The target was the co-chaperone HscB C-terminal oligomerisation domain-containing protein from Rhizoctonia solani.

Target sequence: MPGPPNQSVQKDKAAAANYSSFVNKGYETLKSPLRRAEYLLSLRGTEMGETDSLEDQHFIMEIMDTRESVEEAESRSDLEGLLADNNAQVQGEIDAISNAFDSGDLQTAKEASVRLKYRLGVTDSINARLHDM

Starting nanobody, numbered sequentially along the chain: QVQLQESGGGLEQPGGSLRLSCATSGVTSSIQIMGWYRQAPGKQRELVATFSRRGRTLYADFVEGRFTISRDNAKNTVYLQMNGLRPEDTAVYYCHAYIWTSSGRSYEDYWGQGTQVTVSS

In silico complex, binder last:
């Protein structure tokens, strides 16, 4: 079983508050929220497996579509639009992680963290393409 | 305010064909995935076919090449061409849309009211 029920609710809420404060202070490293979420989940015995797959096939299809759009983009303007869209989705997952920790819902936090990992991979791909232009 | 409207269901004989249509309205952002699910009495709703924004498709194994999903890009309308119908295809068919909402910063699932497909024996 995960750690004893309810014993860490206050820790989870304090961790969520620290996580939200860090993100709201405008640090630019988009990977820090994921590393913090992975650490907080591990403290509760909830590991993010390297090969954990999402049950949401719709999300995976969207990621595949987005990666294809990144590979096929022909202009800096196209890539910048993709980056803006993807950054909004990254922020949405960061918010979802914070909200899940606020409510003590570790499974939802894990699922949002896995989605965030996919989105950050898209960010890396877009930035690589922008660099090569 | 997103609304999905199915049409094209009905009664057919085994081996016959039907074409289902799903039109969307009230969408102010892009639809990422559209598709079809079905539910027979006493069973769980199950995927039939999906069509992504870039044309990627996914079919359930039981389709066995008999159904084809397609899209009218100009109208946000998705079709399911159903050929080789069998009695076990009898179900209510639901249109589904998967839409990113910037205001909620999340993907949301939307469903139509369903259209009945009945294949007599």
């Amino acid at each position: 079983m995960p750690g004893p029920p309810n014993q860490s609710v206050q820790k989870d809420k304090a961790a969520a508050a620290n996580y939200s404060s860090f993100v709201n202070k405008g640090y630019e490293t988009l990977k820090s929220p994921l590393r913090r979420a992975e650490y907080l989940l591990s403290l509760r015995g909830t590991e993010m497996g390297e090969t954990d797959s999402l049950e949401d096939q719709h999300f995976i299809m969207e990621i595949m579509d987005t990666r294809e759009s990144v590979e096929e983009a022909e202009s800096r303007s196209d890539l910048e639009g993709l980056l803006a869209d993807n950054n909004a989705q990254v922020q949405g997952e960061i918010d979802a992680i914070s909200n899940a920790f606020d409510s003590g819902d570790l499974q939802t936090a894990k699922e949002a963290s896995v989605r965030l990992k996919y989105r950050l991979g898209v960010t890396d791909s877009i930035n690589a393409r922008l660099h090569d232009m | 305010q997103v609304q999905l409207q199915e049409s094209g269901g009905g009664l057919e004989q085994p081996g016959g064909s039907l074409r289902l249509s799903c039109a969307t309205s009230g969408v102010t952002s892009s639809i990422q995935i559209m598709g079809w699910y079905r539910q027979a009495p006493g069973k769980q709703r199950e995927l039939v076919a999906t069509f992504s924004r870039r044309g990627r498709t996914l079919y359930a194994d039981f389709v066995e090449g008999r159904f084809t999903i397609s899209r009218d890009n100009a109208k946000n309308t998705v079709y399911l061409q159903m050929n080789g119908l069998r009695p076990e295809d009898t179900a209510v068919y639901y249109c589904h849309a998967y839409i990113w909402t910037s205001s909620g910063r999340s993907y949301e699932d939307y469903w139509g009211q369903g259209t009945q497909v009945t294949v007599s024996s």

All structures and outcomes described here were computed, and none has been confirmed by experiment.

The first substitution, Y98S in CDR3, ranked far lower than the starting design. The binder's Tyr98 had rested against His58 of the target, and with serine there the nanobody could not be placed reliably. Removing the ring probably took away support that the histidine needed in this arrangement.

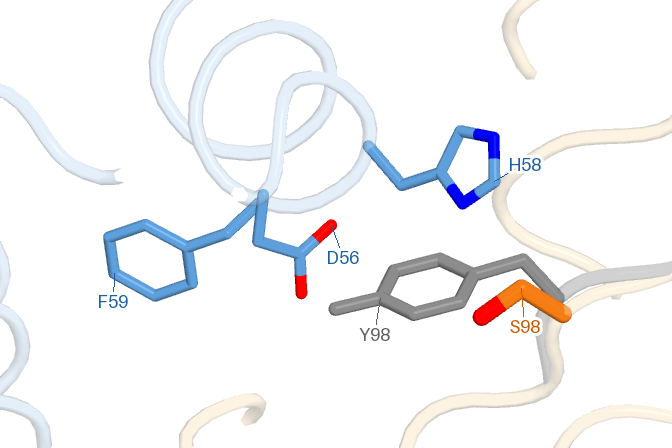
Y98S laid onto the parent's pose near target Asp56, His58 and Phe59, with the old side chain in gray, the new one in orange and target residues in blue. Dashes in these pictures mark polar contacts in a single prediction; a bond that most other predictions lack is treated as absent in the text.

With I33L in CDR1, the design was expected to be a much weaker binder. Ile33 had lain against the target's His58 and Met61, and the leucine variant had no dependable binding mode. Since the two residues are equally large and similarly hydrophobic, the fit may have depended on isoleucine branching close to the backbone.

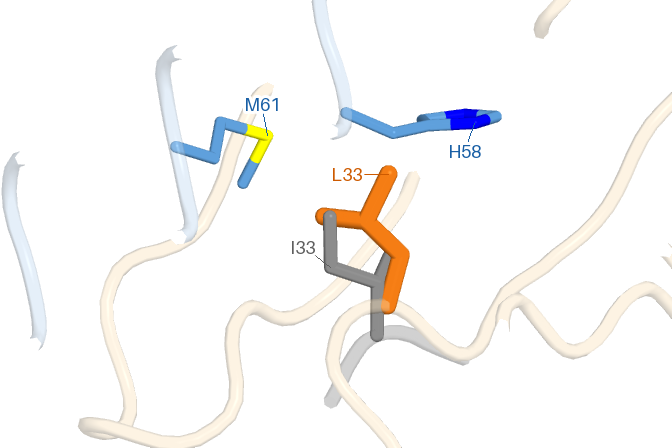
I33L overlaid on the parent's pose, with target His58 and Met61.

R56K, in CDR2, also ranked far below the parent. Arg56 had run along the target's Met61 and Met64 while forming salt bridges with Asp65 and Glu68. Lysine kept the charge but gave no well-defined complex, which suggests that the reach and broad, flat guanidinium group of arginine mattered too.

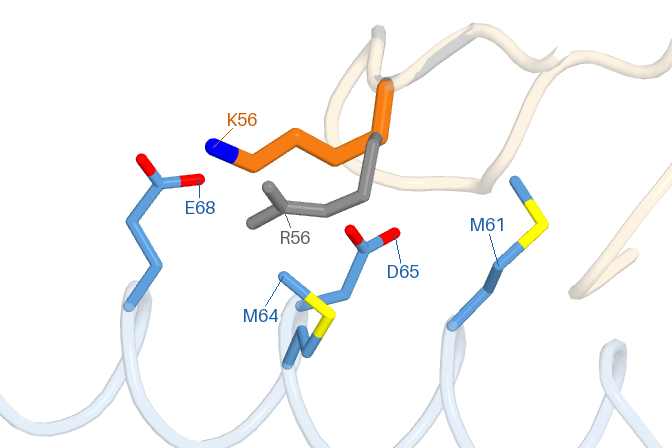
R56K on the parent's pose, beside target Met61, Met64, Asp65 and Glu68.

The CDR3 substitution Y107S ranked higher and became the new parent. Tyr107 had hydrogen-bonded to the target's Gln89 and Arg119, whereas serine made no persistent contact. Nearby, the binder's Trp100 gained a hydrogen bond to target Glu62 and a contact with Asp85, while binder residues Gln32 and Arg53 lost their hold on Glu62. Perhaps the smaller side chain let the loop settle more favorably, outweighing the lost bonds.

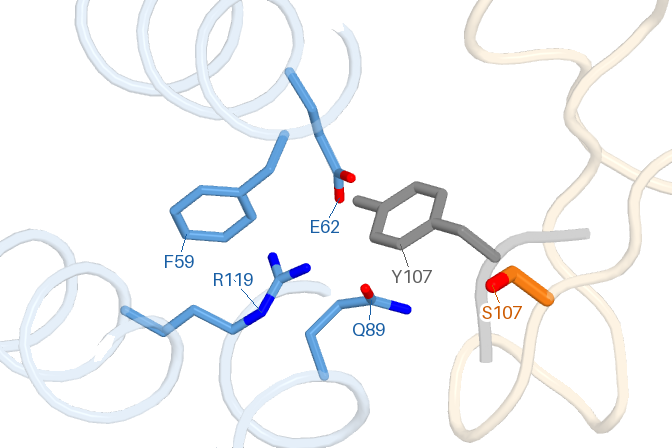
Y107S with target Phe59, Glu62, Gln89 and Arg119.

On this parent, R105Y in CDR3 was expected to weaken binding greatly. Arg105 had leaned on the target's Gln91 and paired with Asp95, and with tyrosine the placement of the binder became uncertain. A neutral ring cannot form that salt bridge, which likely anchored this part of the loop.

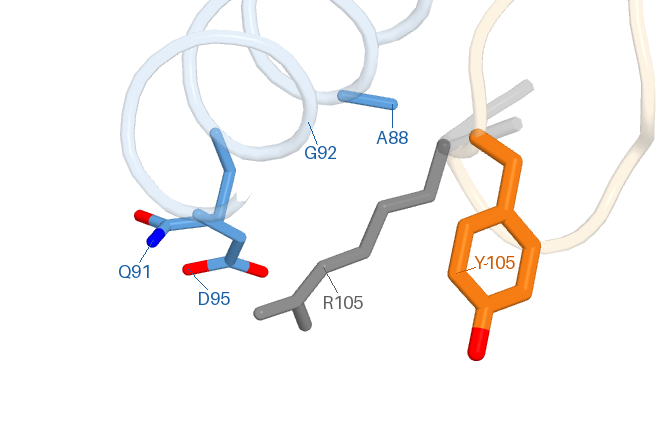
R105Y with target Ala88, Gln91, Gly92 and Asp95.

A much lower rank followed from R56S. In the current parent, Arg56 touched the target's Met64 and still bridged Asp65 and Glu68. Serine offers neither the charge nor the length for those roles, and no reliable complex emerged.

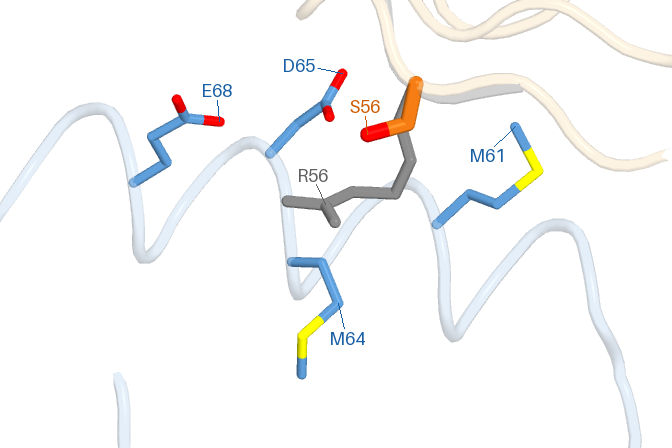
R56S superimposed on the parent's pose, with target Met61, Met64, Asp65 and Glu68.

R56N likewise ranked far lower. Asparagine did hydrogen-bond to the target's Asp65 and Glu68, and the binder's Ile33 regained contact with Met61, but the salt bridges and the Met64 contact were gone. Taken with lysine and serine, this suggested that neither charge nor hydrogen bonding was enough alone, and that the site favored arginine's combination of both with a long side chain.

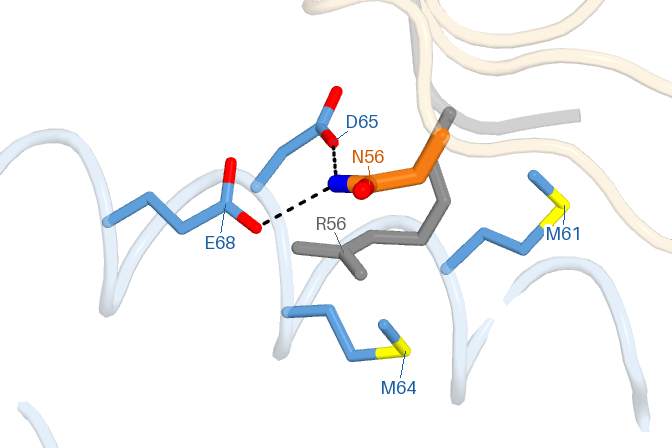
R56N with target Met61, Met64, Asp65 and Glu68.

Next came Q32R in CDR1, expected to be a far weaker binder than the parent. Gln32 had no lasting contact with the target at this stage, yet arginine left the complex poorly defined. The contacts did not explain the drop.

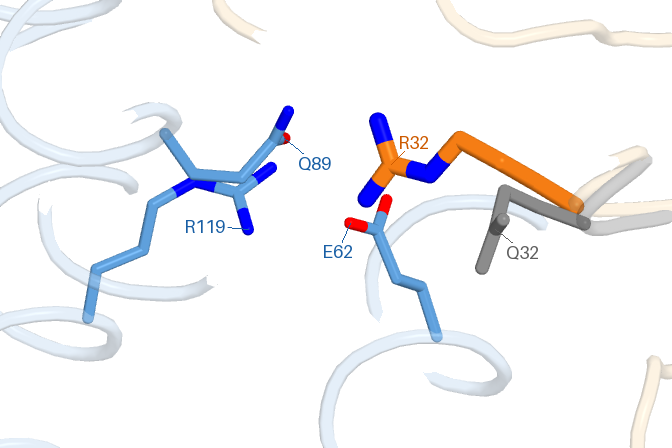
Q32R laid onto the parent's pose, near target Glu62, Gln89 and Arg119.

Y98E ranked above the parent and was carried forward alongside Y107S. By now Tyr98 only grazed the target's Glu62, and the glutamate formed no stable contact of its own. The change showed around target His58, which lost a hydrogen bond from the binder's framework Tyr37 but gained both a hydrogen bond and close packing from Thr50 in CDR2. The binder's Trp100 also lost its bond to Glu62, and Arg54 its packing against Ser69.

The benefit was probably indirect, through the new support for His58. Serine at position 98 had been tried when the tyrosine still lay against that histidine, so either the different parent or the different side chain could account for the contrast.

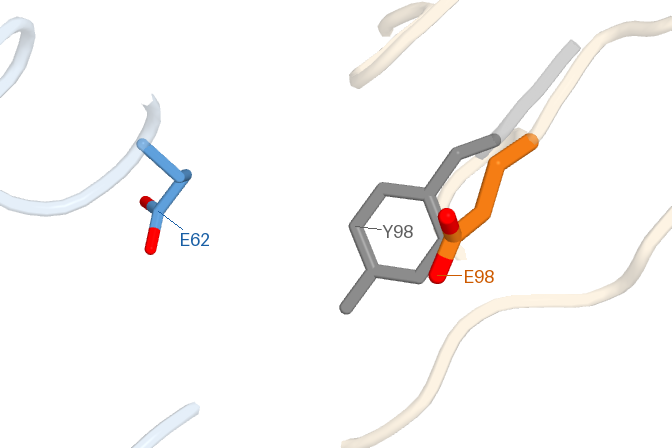
Y98E with target Glu62.

Introducing R54H into CDR2 gave a design that ranked much lower. Arg54 had formed salt bridges with the target's Glu68 and Glu72, hydrogen-bonded to Ser69 and held Asp65 through its backbone. Histidine kept the backbone bond, hydrogen-bonded to Asp65 and Glu72 and lay against all of these residues, but made no salt bridge. The binder shifted, picking up contacts elsewhere while losing the bond from Thr50 to target His58 and the packing of Leu58 against Met61 and Trp100 against Gln89. A shorter, largely neutral residue seemed a poor match for so acidic a patch.

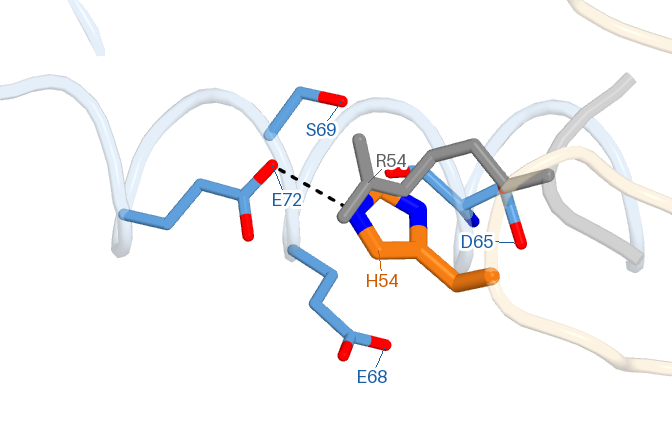
R54H with target Asp65, Glu68, Ser69 and Glu72.

Q32R was then tried on the parent carrying Y98E, and this variant was expected to be a stronger binder. Gln32 had come back into contact with the target's Glu62. Arginine kept that contact and added salt bridges to Glu55 and Glu62, apparently enough to offset lying near the positive target Arg119. It became the new parent. The only sequence difference from the earlier Q32R variant was Glu98, so that substitution seems to have created a setting in which the arginine could reach its acidic partners.

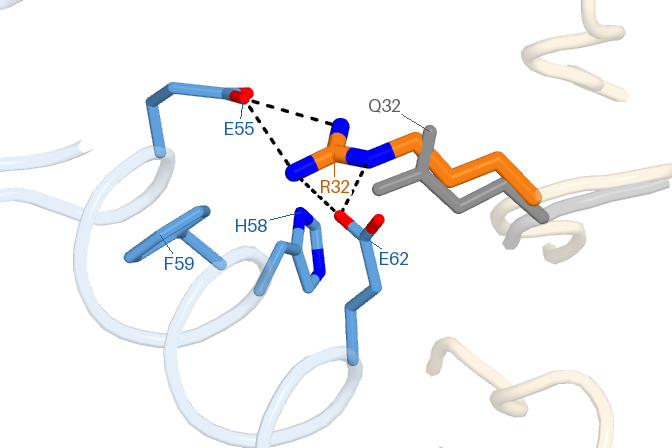
Q32R with target Glu55, His58, Phe59 and Glu62.

S52Y, in CDR2, fell far below the parent in rank. Ser52 had nestled against the target's Met61 and hydrogen-bonded to Asp65, and the tyrosine variant could not be positioned with confidence. Tyrosine also has a hydroxyl, but carries it on a ring that was probably too large for this spot.

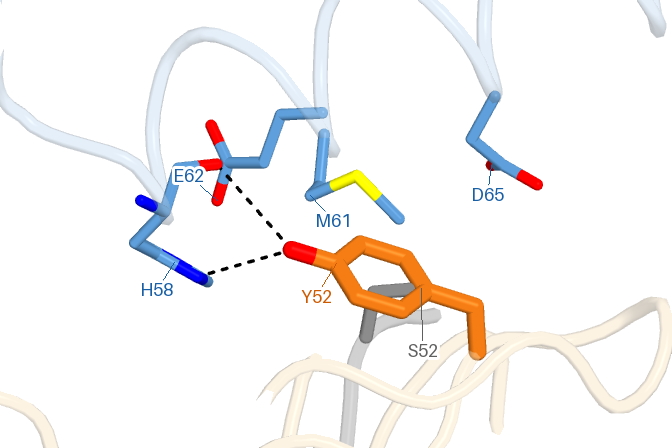
S52Y with target His58, Met61, Glu62 and Asp65.

The rank was essentially unchanged by G104L in CDR3, and the parent was kept. Gly104 had only brushed the target's Ala88 and Gln89, while leucine reached Asp85. There was evidently room for it, but a hydrophobic side chain presumably gained little from touching an acidic one.

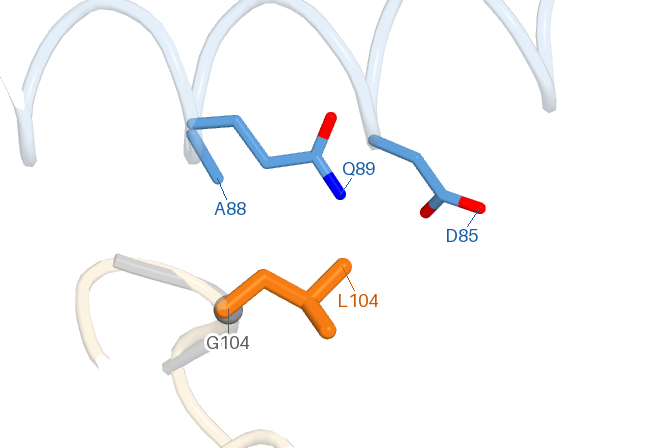
G104L with target Asp85, Ala88 and Gln89.

The S52Q variant was expected to bind much more weakly. In place of serine's close contacts with the target's Met61 and Asp65, there was no convincing arrangement of the two proteins. Glutamine and tyrosine can both donate hydrogen bonds, so their greater size was the likelier problem.

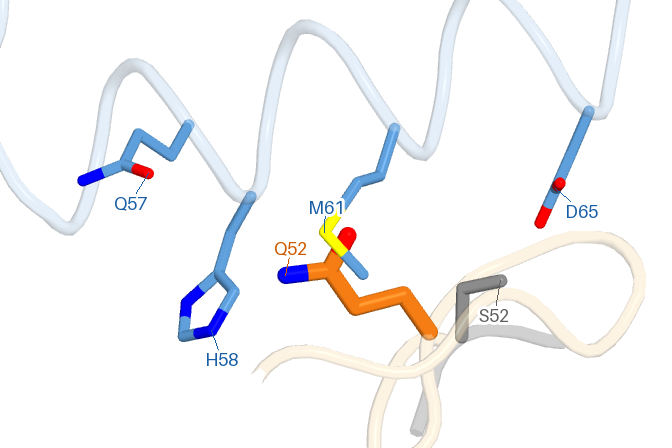
S52Q overlaid on the parent's pose, with target Gln57, His58, Met61 and Asp65.

G104V ranked far lower than the parent. Where glycine had made only glancing contact, valine touched the target's Asp85 and formed a backbone hydrogen bond to Gln89, and the binder's Arg32 no longer lay close to target Arg119. None of this accounted for the loss. As leucine was tolerated, valine's branching next to the backbone may have strained the loop.

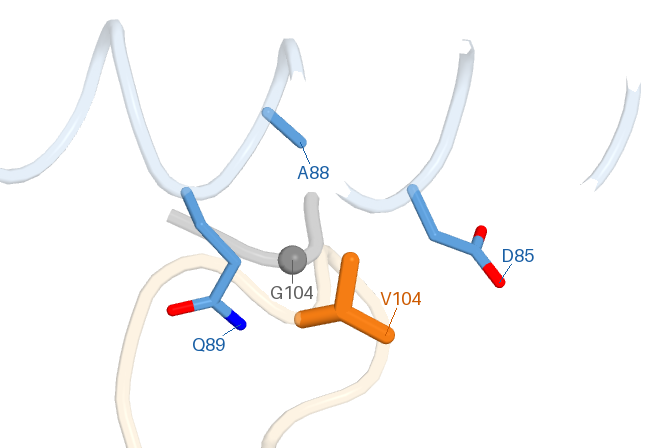
G104V with target Asp85, Ala88 and Gln89.

The best design overall combined Y107S, Y98E and Q32R. It ranked far higher than the starting nanobody, and its interface was predicted with confidence.

Final sequence: QVQLQESGGGLEQPGGSLRLSCATSGVTSSIRIMGWYRQAPGKQRELVATFSRRGRTLYADFVEGRFTISRDNAKNTVYLQMNGLRPEDTAVYYCHAEIWTSSGRSSEDYWGQGTQVTVSS

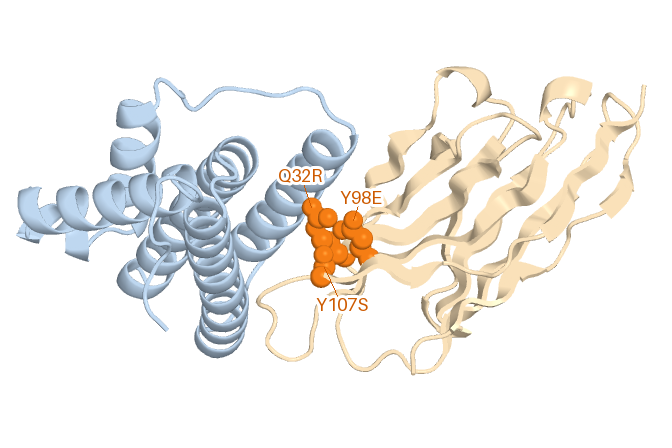
The whole final complex, with the target in pale blue, the binder in pale orange and the side chains that differ from the start as orange spheres.

Against this target, the predictions favored arginines facing its acidic helical surface. On the binder, that meant Arg54 for Glu68 and Glu72, Arg56 for Asp65 and Glu68, and Arg105 for Asp95. Arg32 added Glu55 and Glu62, but helped only with Glu98 present. Among these charges lay a snug region around the target's His58 and Met61, best served by the binder's branched Ile33, Thr50 and a small hydrogen-bonding Ser52. Binder residues Leu58 against Gln57 and Met61, Trp100 against Glu62 and Gln89, and Tyr37 and Leu47 against Leu54 extended the interface, though they were never varied.

Positions 98 and 107 did not need bonds of their own to the target: serine was preferred to tyrosine at 107 and, with that in place, glutamate at 98, despite its nearness to target Glu55. The predictions argued against neutral replacements for the anchoring arginines, lysine at 56, leucine at 33, bulk at 52, valine at 104, and serine at 98 in the starting design.